# Designing a minibinder against Rab-36

A tryptophan sits on one of the β-strands of Rab-36, sharing that face of the protein with a phenylalanine, a valine, a leucine and a glutamine. Greasy and polar side chains lie close together here, with helices and loops around them. The target is the Ras-related protein Rab-36 from Bdelloidea (the sequence may cover just one domain), and the binder is a helical miniprotein of 69 residues.

Target sequence: MPISNLTNGISSDRKIDQFEPPYGYLSSIDPIPSFDENVINYSTNQRSQKSSNLLCKLVLIGDVAVGKSSLATRLCHQTFDRNYKATIGVDFEVERFLILGAPLSLQIWDTAGQERFKCIAAAYYRGAHVIIAVFDMNDLDTLKSAERWINEALQITITDNPLIYLVGSKRDLITDKKTFTKTEQLARIVAKRVNAEFWSISSLTGYQVEEFFKRVACVSYQMLVKQQLTSPNTSIEKITTKTQLAANLNLTIDSISKQKSNDNCCNTV

Starting binder: RVREVIEQLDPNVQAYLRDAARQASDPDVSDGVRRNARRQLGQNRRWLKRRYGLSDDEVDEVLAELARQ

Co-folded model of the target and the binder:
Amino acid sequence: MPISNLTNGISSDRKIDQFEPPYGYLSSIDPIPSFDENVINYSTNQRSQKSSNLLCKLVLIGDVAVGKSSLATRLCHQTFDRNYKATIGVDFEVERFLILGAPLSLQIWDTAGQERFKCIAAAYYRGAHVIIAVFDMNDLDTLKSAERWINEALQITITDNPLIYLVGSKRDLITDKKTFTKTEQLARIVAKRVNAEFWSISSLTGYQVEEFFKRVACVSYQMLVKQQLTSPNTSIEKITTKTQLAANLNLTIDSISKQKSNDNCCNTV
Amino acid sequence: RVREVIEQLDPNVQAYLRDAARQASDPDVSDGVRRNARRQLGQNRRWLKRRYGLSDDEVDEVLAELARQ
Repeated sequence: MPISNLTNGISSDRKIDQFEPPYGYLSSIDPIPSFDENVINYSTNQRSQKSSNLLCKLVLIGDVAVGKSSLATRLCHQTFDRNYKATIGVDFEVERFLILGAPLSLQIWDTAGQERFKCIAAAYYRGAHVIIAVFDMNDLDTLKSAERWINEALQITITDNPLIYLVGSKRDLITDKKTFTKTEQLARIVAKRVNAEFWSISSLTGYQVEEFFKRVACVSYQMLVKQQLTSPNTSIEKITTKTQLAANLNLTIDSISKQKSNDNCCNTV
Repeated sequence: RVREVIEQLDPNVQAYLRDAARQASDPDVSDGVRRNARRQLGQNRRWLKRRYGLSDDEVDEVLAELARQ
């Protein structure tokens, strides 16, 4: 096991047995967060079976300089050379979890600056289960941009109901409570419009970063399990138009993709 | 060359690529799992080619070697 995985005690934080609540959860008002019963039953039955590692694709989007790459680094516990490579193009890291004892892998994609060109390849979004749109809590224009990025991603993805997170970065730079409250109110309005879950975080201090990562892992695991339980072949709520666009794009962008993965399957989903 | 690429990959990335390659052709996993793995492999193949300057054949060898481990 790489030592970087233990930098903040993550070994225990990678094993998750309780459903992580959403941002702003108040135990006196909000329902107790829990995994759905069928997800718990699925996970309990894993111990007697060869379980498949659930593979979850997660994409980071947002304007340049909102701290998108810093968030990715903090989530991945300083994985080697990500911030130091100055890589042009898209790159990813992988974080592995045990959720209710079952394995889950999050593949976390970051454009590394390609978002400036507004022509992020559709393959970046294809098959994404989770969209994390990052904005700077200190620059509300980046909040407007994040909504635009989310809407663009949703037009391209073939997943009918991707999980959407709207993340306000650089929380540590806001010292005035009134300004902070106003910014969160605006962000929650945007999040509601795009059906996203809002989080305020600081990659610098670690504020809410671990909680956010656990939340994403829990909700992603539950979503993927439910998809397995309801249809081994295809989700019946799948929008055909999105599926056909994704299949056509894979054919044009990835000339080496296998014909079996040519996503005739994706068309039916 | 293939071994050198694999040795440069973070262990979590190796595990992910291994699982994706195995699931993509595994008749015993659900159709949804297999389709997802195939979709992810398409993007991952392009990433390997760009990141390491690999030919199509070299990428196939990397993924096949990972799947055997």

Every structure and every verdict on binding here comes from computation, not from experiment.

At the start, the binder's second helix lays N12, V13 and Y16 over the target's strands, while D19 and Q23 hydrogen-bond to the target's loop residue N53. The third helix brings N44 to the target's Q107, and W47 to the target's F92 and that tryptophan, W109. Each variant mutates the binder and is compared with the best design so far.

1. Y16F makes no real difference to predicted binding. The binder's Y16, on helix 2, lies against the target's L55, V94, S105 and Q107, and its hydroxyl hydrogen-bonds to Q107. Phenylalanine keeps the ring and its neighbours but gives up that bond. The binder also settles a little differently, and its N36 finds a hydrogen bond to the target's H129, which may offset the loss. The starting design stays in place.

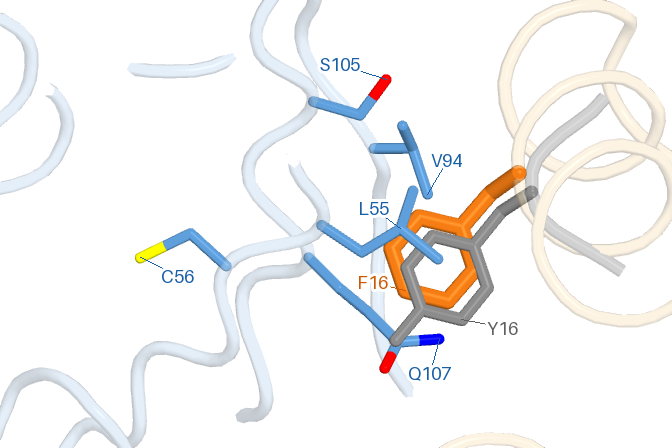
Y16F beside the target's L55, V94, S105 and Q107, with the old side chain in gray, the new one in orange and target residues in blue. Each close-up shows one of several predicted models, with close polar atoms joined by dashes; the text follows the consensus of the predictions, so the two can differ.

2. N44D comes out far behind in the prediction. The binder's N44, on helix 3, hydrogen-bonds to the target's Q107, and with aspartate there the complex can no longer be modelled with confidence. The two side chains have nearly the same shape, but aspartate cannot donate a hydrogen bond, and its charge is probably costly so near the target's aromatic rings.

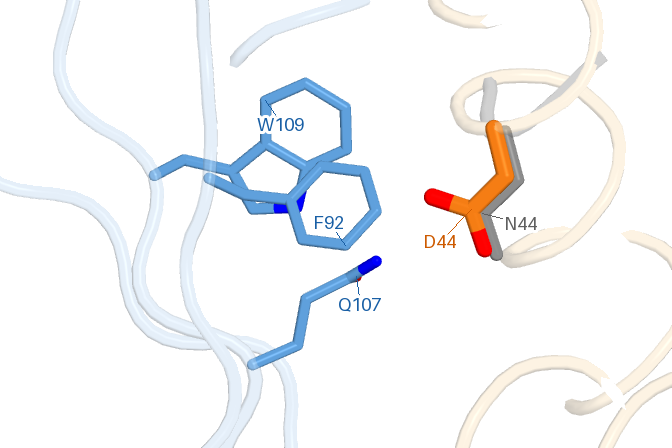
N44D laid onto the earlier design's pose, with the target's F92, Q107 and W109.

3. Y16R + R39H ranks far worse. In the starting design, the binder's Y16 covers the strand patch and R39, on helix 3, rests against the target's G127 and I158. The variant has no reliable placement, so its contacts are unknown. Replacing a flat ring with a flexible, charged arginine over leucine and valine is a plausible cause, but the effects of the two mutations cannot be separated.

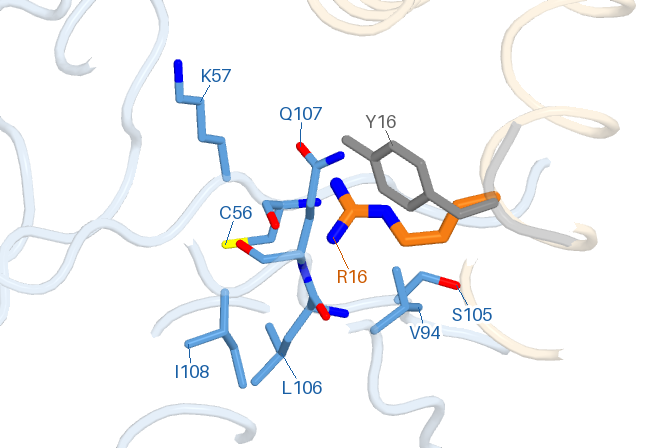
Y16R laid onto the earlier design's pose, among target residues including K57, V94, S105 and Q107.

4. With A15K, predicted binding is much weaker. The binder's small A15, on helix 2, sits against the target's R96, and the lysine version yields no trustworthy complex. A long, positive side chain next to an arginine probably brings both crowding and repulsion.

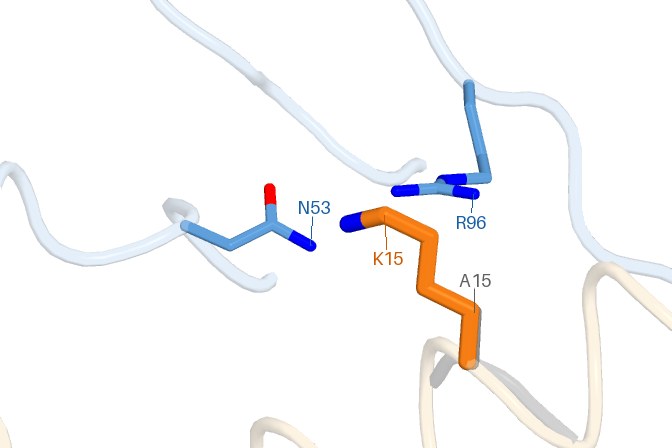
A15K laid onto the earlier design's pose, near the target's N53 and R96.

5. V33Y weakens the modelled interaction. The binder's V33, early in helix 3, touches the target's Q228. Tyrosine keeps that contact, extends to the target's S52 and L54, and hydrogen-bonds to the target's Y42. The binder moves as well, adding hydrogen bonds from its S30 to the target's Q228 and from its R50 to the backbone of the target's V90. These gains do not explain the setback, though fitting in a large ring may worsen the overall seating.

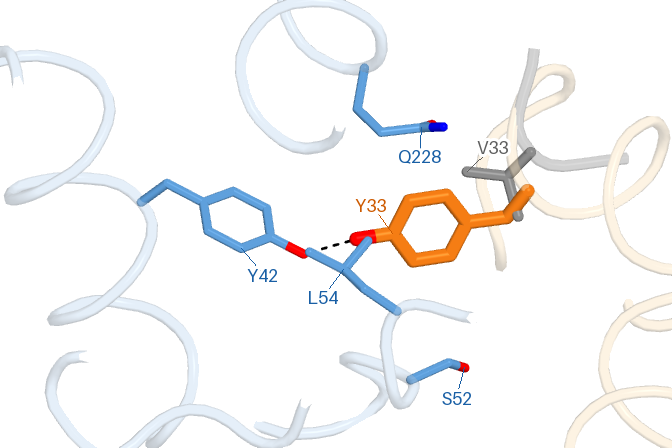
V33Y with the target's Y42, S52, L54 and Q228.

6. N36D ranks worse. The binder's N36, on helix 3, hydrogen-bonds to the backbone of the target's L55. Aspartate bonds to the target's H129 instead, and the binder changes position. If the original partner is a backbone carbonyl, the exchange makes sense: an amide can donate to it and a carboxylate cannot. The starting design is still the best so far.

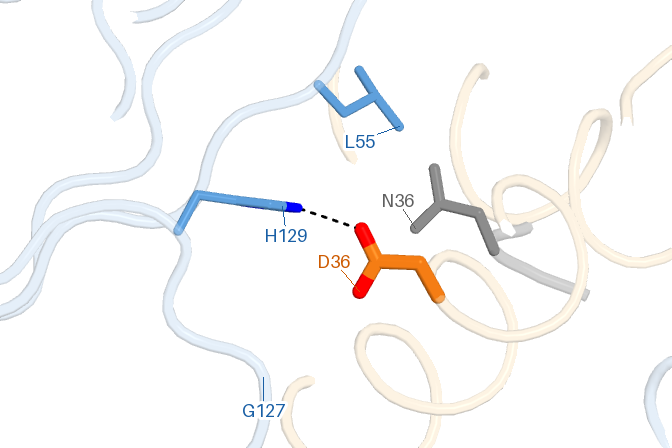
N36D with the target's L55, G127 and H129.

7. V13W falls far behind in the prediction. The binder's V13, on helix 2, nestles against the target's F92 and V94, whereas the tryptophan variant finds no convincing way to dock. Tryptophan is hydrophobic too, so size is the likely trouble, since a helix lying close to a sheet leaves little room for a double ring.

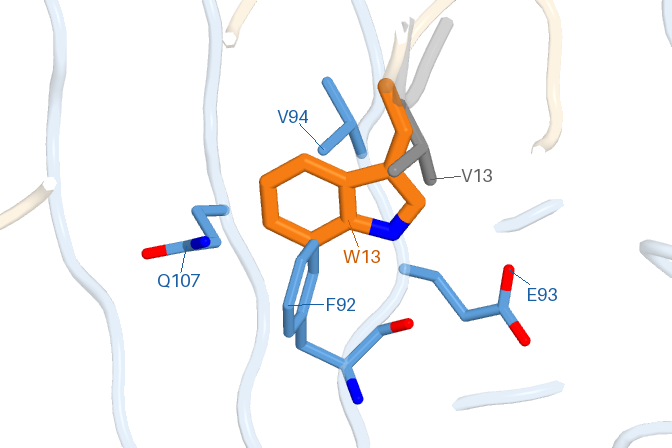
V13W laid onto the earlier design's pose, with the target's F92, E93, V94 and Q107.

8. N44S makes the modelled interaction far weaker, and again the binder cannot be placed with confidence. Serine is neutral and can form hydrogen bonds, but it is probably too short to reach the target's Q107 as the binder's N44 does. Together with N44D, this suggests that the position needs both the length and the neutral amide of asparagine.

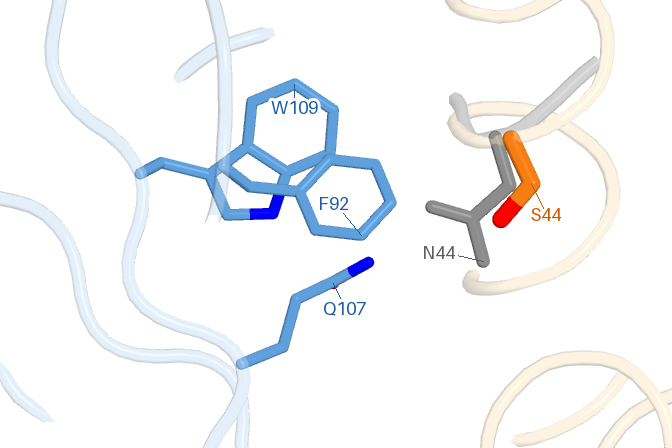
N44S laid onto the earlier design's pose, with the target's F92, Q107 and W109.

9. For D19N, predicted binding is far weaker. The binder's D19, on helix 2, leans on the target's N53 and hydrogen-bonds to it, while the variant gives no dependable structure. Asparagine could in principle make a similar bond, so the contacts alone do not account for the result. The negative charge may matter, given that the target's R96 borders the same helix.

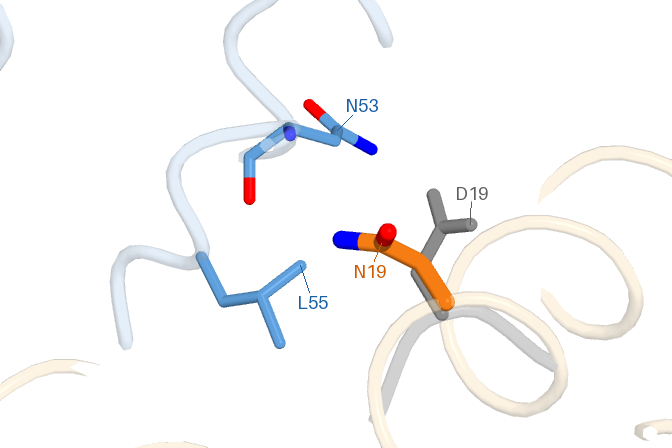
D19N laid onto the earlier design's pose, with the target's N53 and L55.

10. V33I comes out ahead in the prediction. Isoleucine meets the target's Q228 just as valine does, the binder adjusts its position, and the binder's S30 gains a hydrogen bond to Q228. That bond also appears with V33Y, so it is unlikely to be the whole explanation. One extra carbon on a branched side chain may improve the fit where a ring is too much. This becomes the best design so far, and I33 is carried forward.

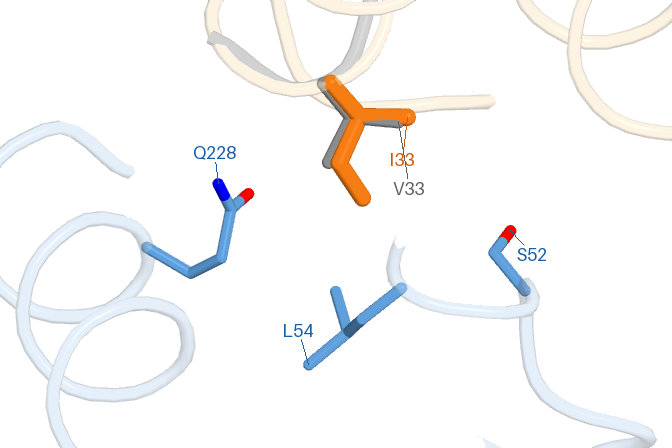
V33I with the target's S52, L54 and Q228, the old binder laid onto the new pose.

11. V13T + A20V strengthens the modelled interaction. Both positions are on the binder's helix 2. Threonine is about the size of valine and stays against the target's F92, though it lets go of V94. A20 only grazes the target's L55, while valine makes proper hydrophobic contact. As the binder resettles, its D10 hydrogen-bonds to the target's Q78 but also nears the like-charged E93, and its R39 and R50 lose touch with the target's G127 and I88. Better cover for L55 is an appealing explanation, but neither mutation is tested alone. Both are kept.

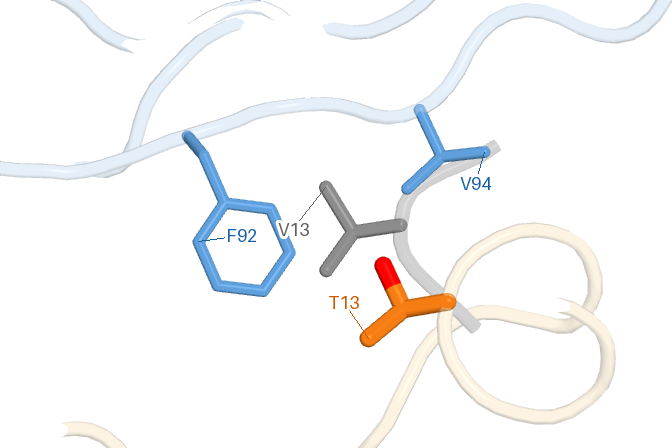
V13T with the target's F92 and V94.

12. With Q43L, predicted binding is stronger. In the best design so far, the binder's Q43, on helix 3, touches the target's W109 and hydrogen-bonds to the target's K57 and the backbone of A123. Leucine gives up those bonds and fits against W109 and A123. Hydrogen bonds at an interface partly just replace bonds to water, so burying a hydrocarbon beside the tryptophan may be the better bargain. Elsewhere, the binder's D28 gains contact with the target's K238 and a hydrogen bond to the backbone of I239. The binder's D10 leaves Q78, and its R22 approaches the target's like-charged K242. L43 joins the best design so far.

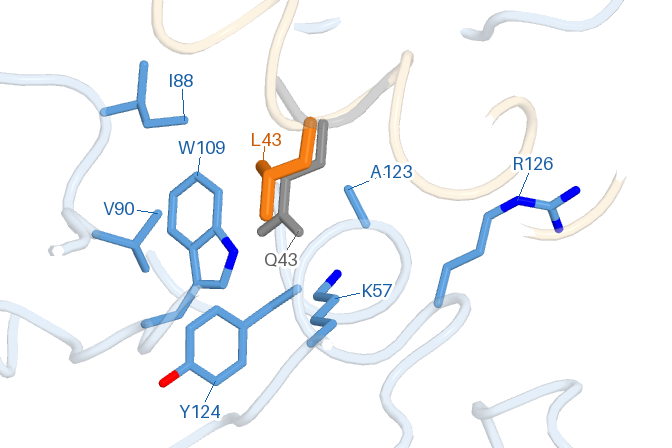
Q43L among target residues including K57, W109, A123 and Y124.

13. Y16F, now made alongside T13, V20, I33 and L43, ranks far worse. Locally it looks as it does in the first variant: the ring still meets the target's L55, V94, S105 and Q107, and the hydrogen bond to Q107 is gone. This time nothing new compensates. The binder's D28 also parts from the target's K238 and I239, and its L41 from the target's I256. The hydroxyl's value seems to depend on the rest of the design, so a mutation that is harmless in one background needs retesting in the next.

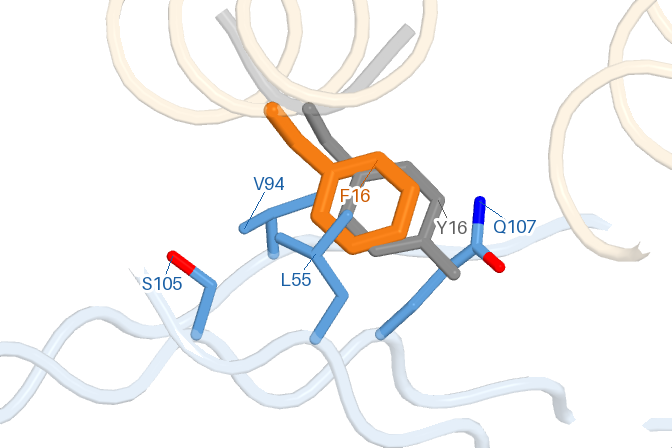
Y16F with the target's L55, V94, S105 and Q107.

14. R39F comes out behind in the prediction. The binder's R39 lies against the target's G127 in the best design so far, while phenylalanine touches the target's R126 and I158 instead. The binder's V20 and Q23 pick up contacts with the target's L55 and S52, but its S25 loses the target's N248 and L249, and its D28 loses K238. A flexible, polar side chain may suit these loops better than a rigid ring, although the distant losses could matter as much. Arginine stays.

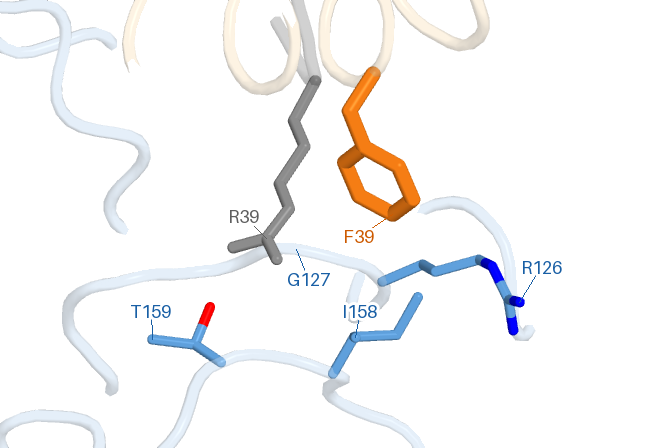
R39F with the target's R126, G127, I158 and T159.

15. D31N makes predicted binding much weaker. The binder's D31, at the start of helix 3, only brushes the target's N233, and asparagine only brushes the target's S12, so direct contacts explain little. The binder does move, and its S25 loses hydrogen bonds to the target's L245 and N248. Aspartate often stabilizes the first turn of a helix, so it may help by holding this corner of the binder in shape. The mutation is dropped.

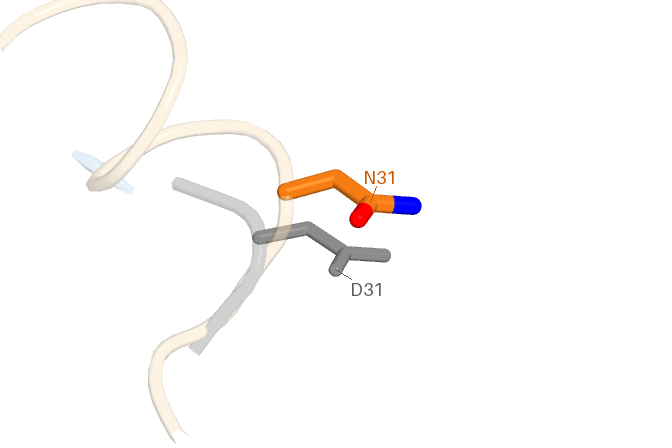
D31N with the old binder laid onto the new pose, and no target residue near enough to be drawn.

The best design overall is variant 12, which carries V13T + A20V + V33I + Q43L. It ranks far better than the start, and its interface is predicted with confidence.

Final binder: RVREVIEQLDPNTQAYLRDVARQASDPDVSDGIRRNARRQLGLNRRWLKRRYGLSDDEVDEVLAELARQ

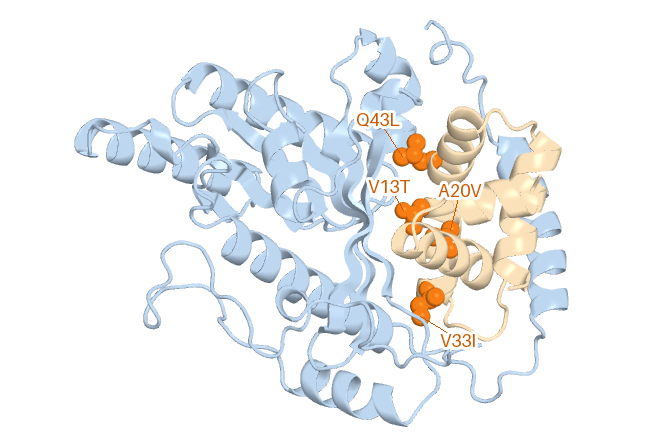
The final complex, with the target in pale blue, the binder in pale orange and side chains that differ from the start as orange spheres.

So what does Rab-36 want from a binder? Over the target's strands, the predictions favor close hydrophobic cover with well-placed hydrogen bonds. The binder's Y16 covers the target's L55 and V94 and joins N44 in bonding to Q107, while L43 and W47 lie against the target's W109. W47 is never mutated, so its role rests on its contacts alone. The predictions also favor keeping asparagine at binder position 36, aspartate at 19 and 31, and arginine at 39. In the final model, the binder's S25, D28, R38 and L41 extend the interface to the target's stretch from K238 to I256.

The predicted gains come from modest side chains: isoleucine at binder position 33, leucine at 43, and threonine at 13 together with valine at 20. The predictions argue against large rings at 13, 33 and 39, a lysine at 15 facing the target's R96, and losing the hydroxyl at 16 in the improved design. They also warn against treating asparagine and aspartate as interchangeable, since every such swap tried here weakens the modelled interaction.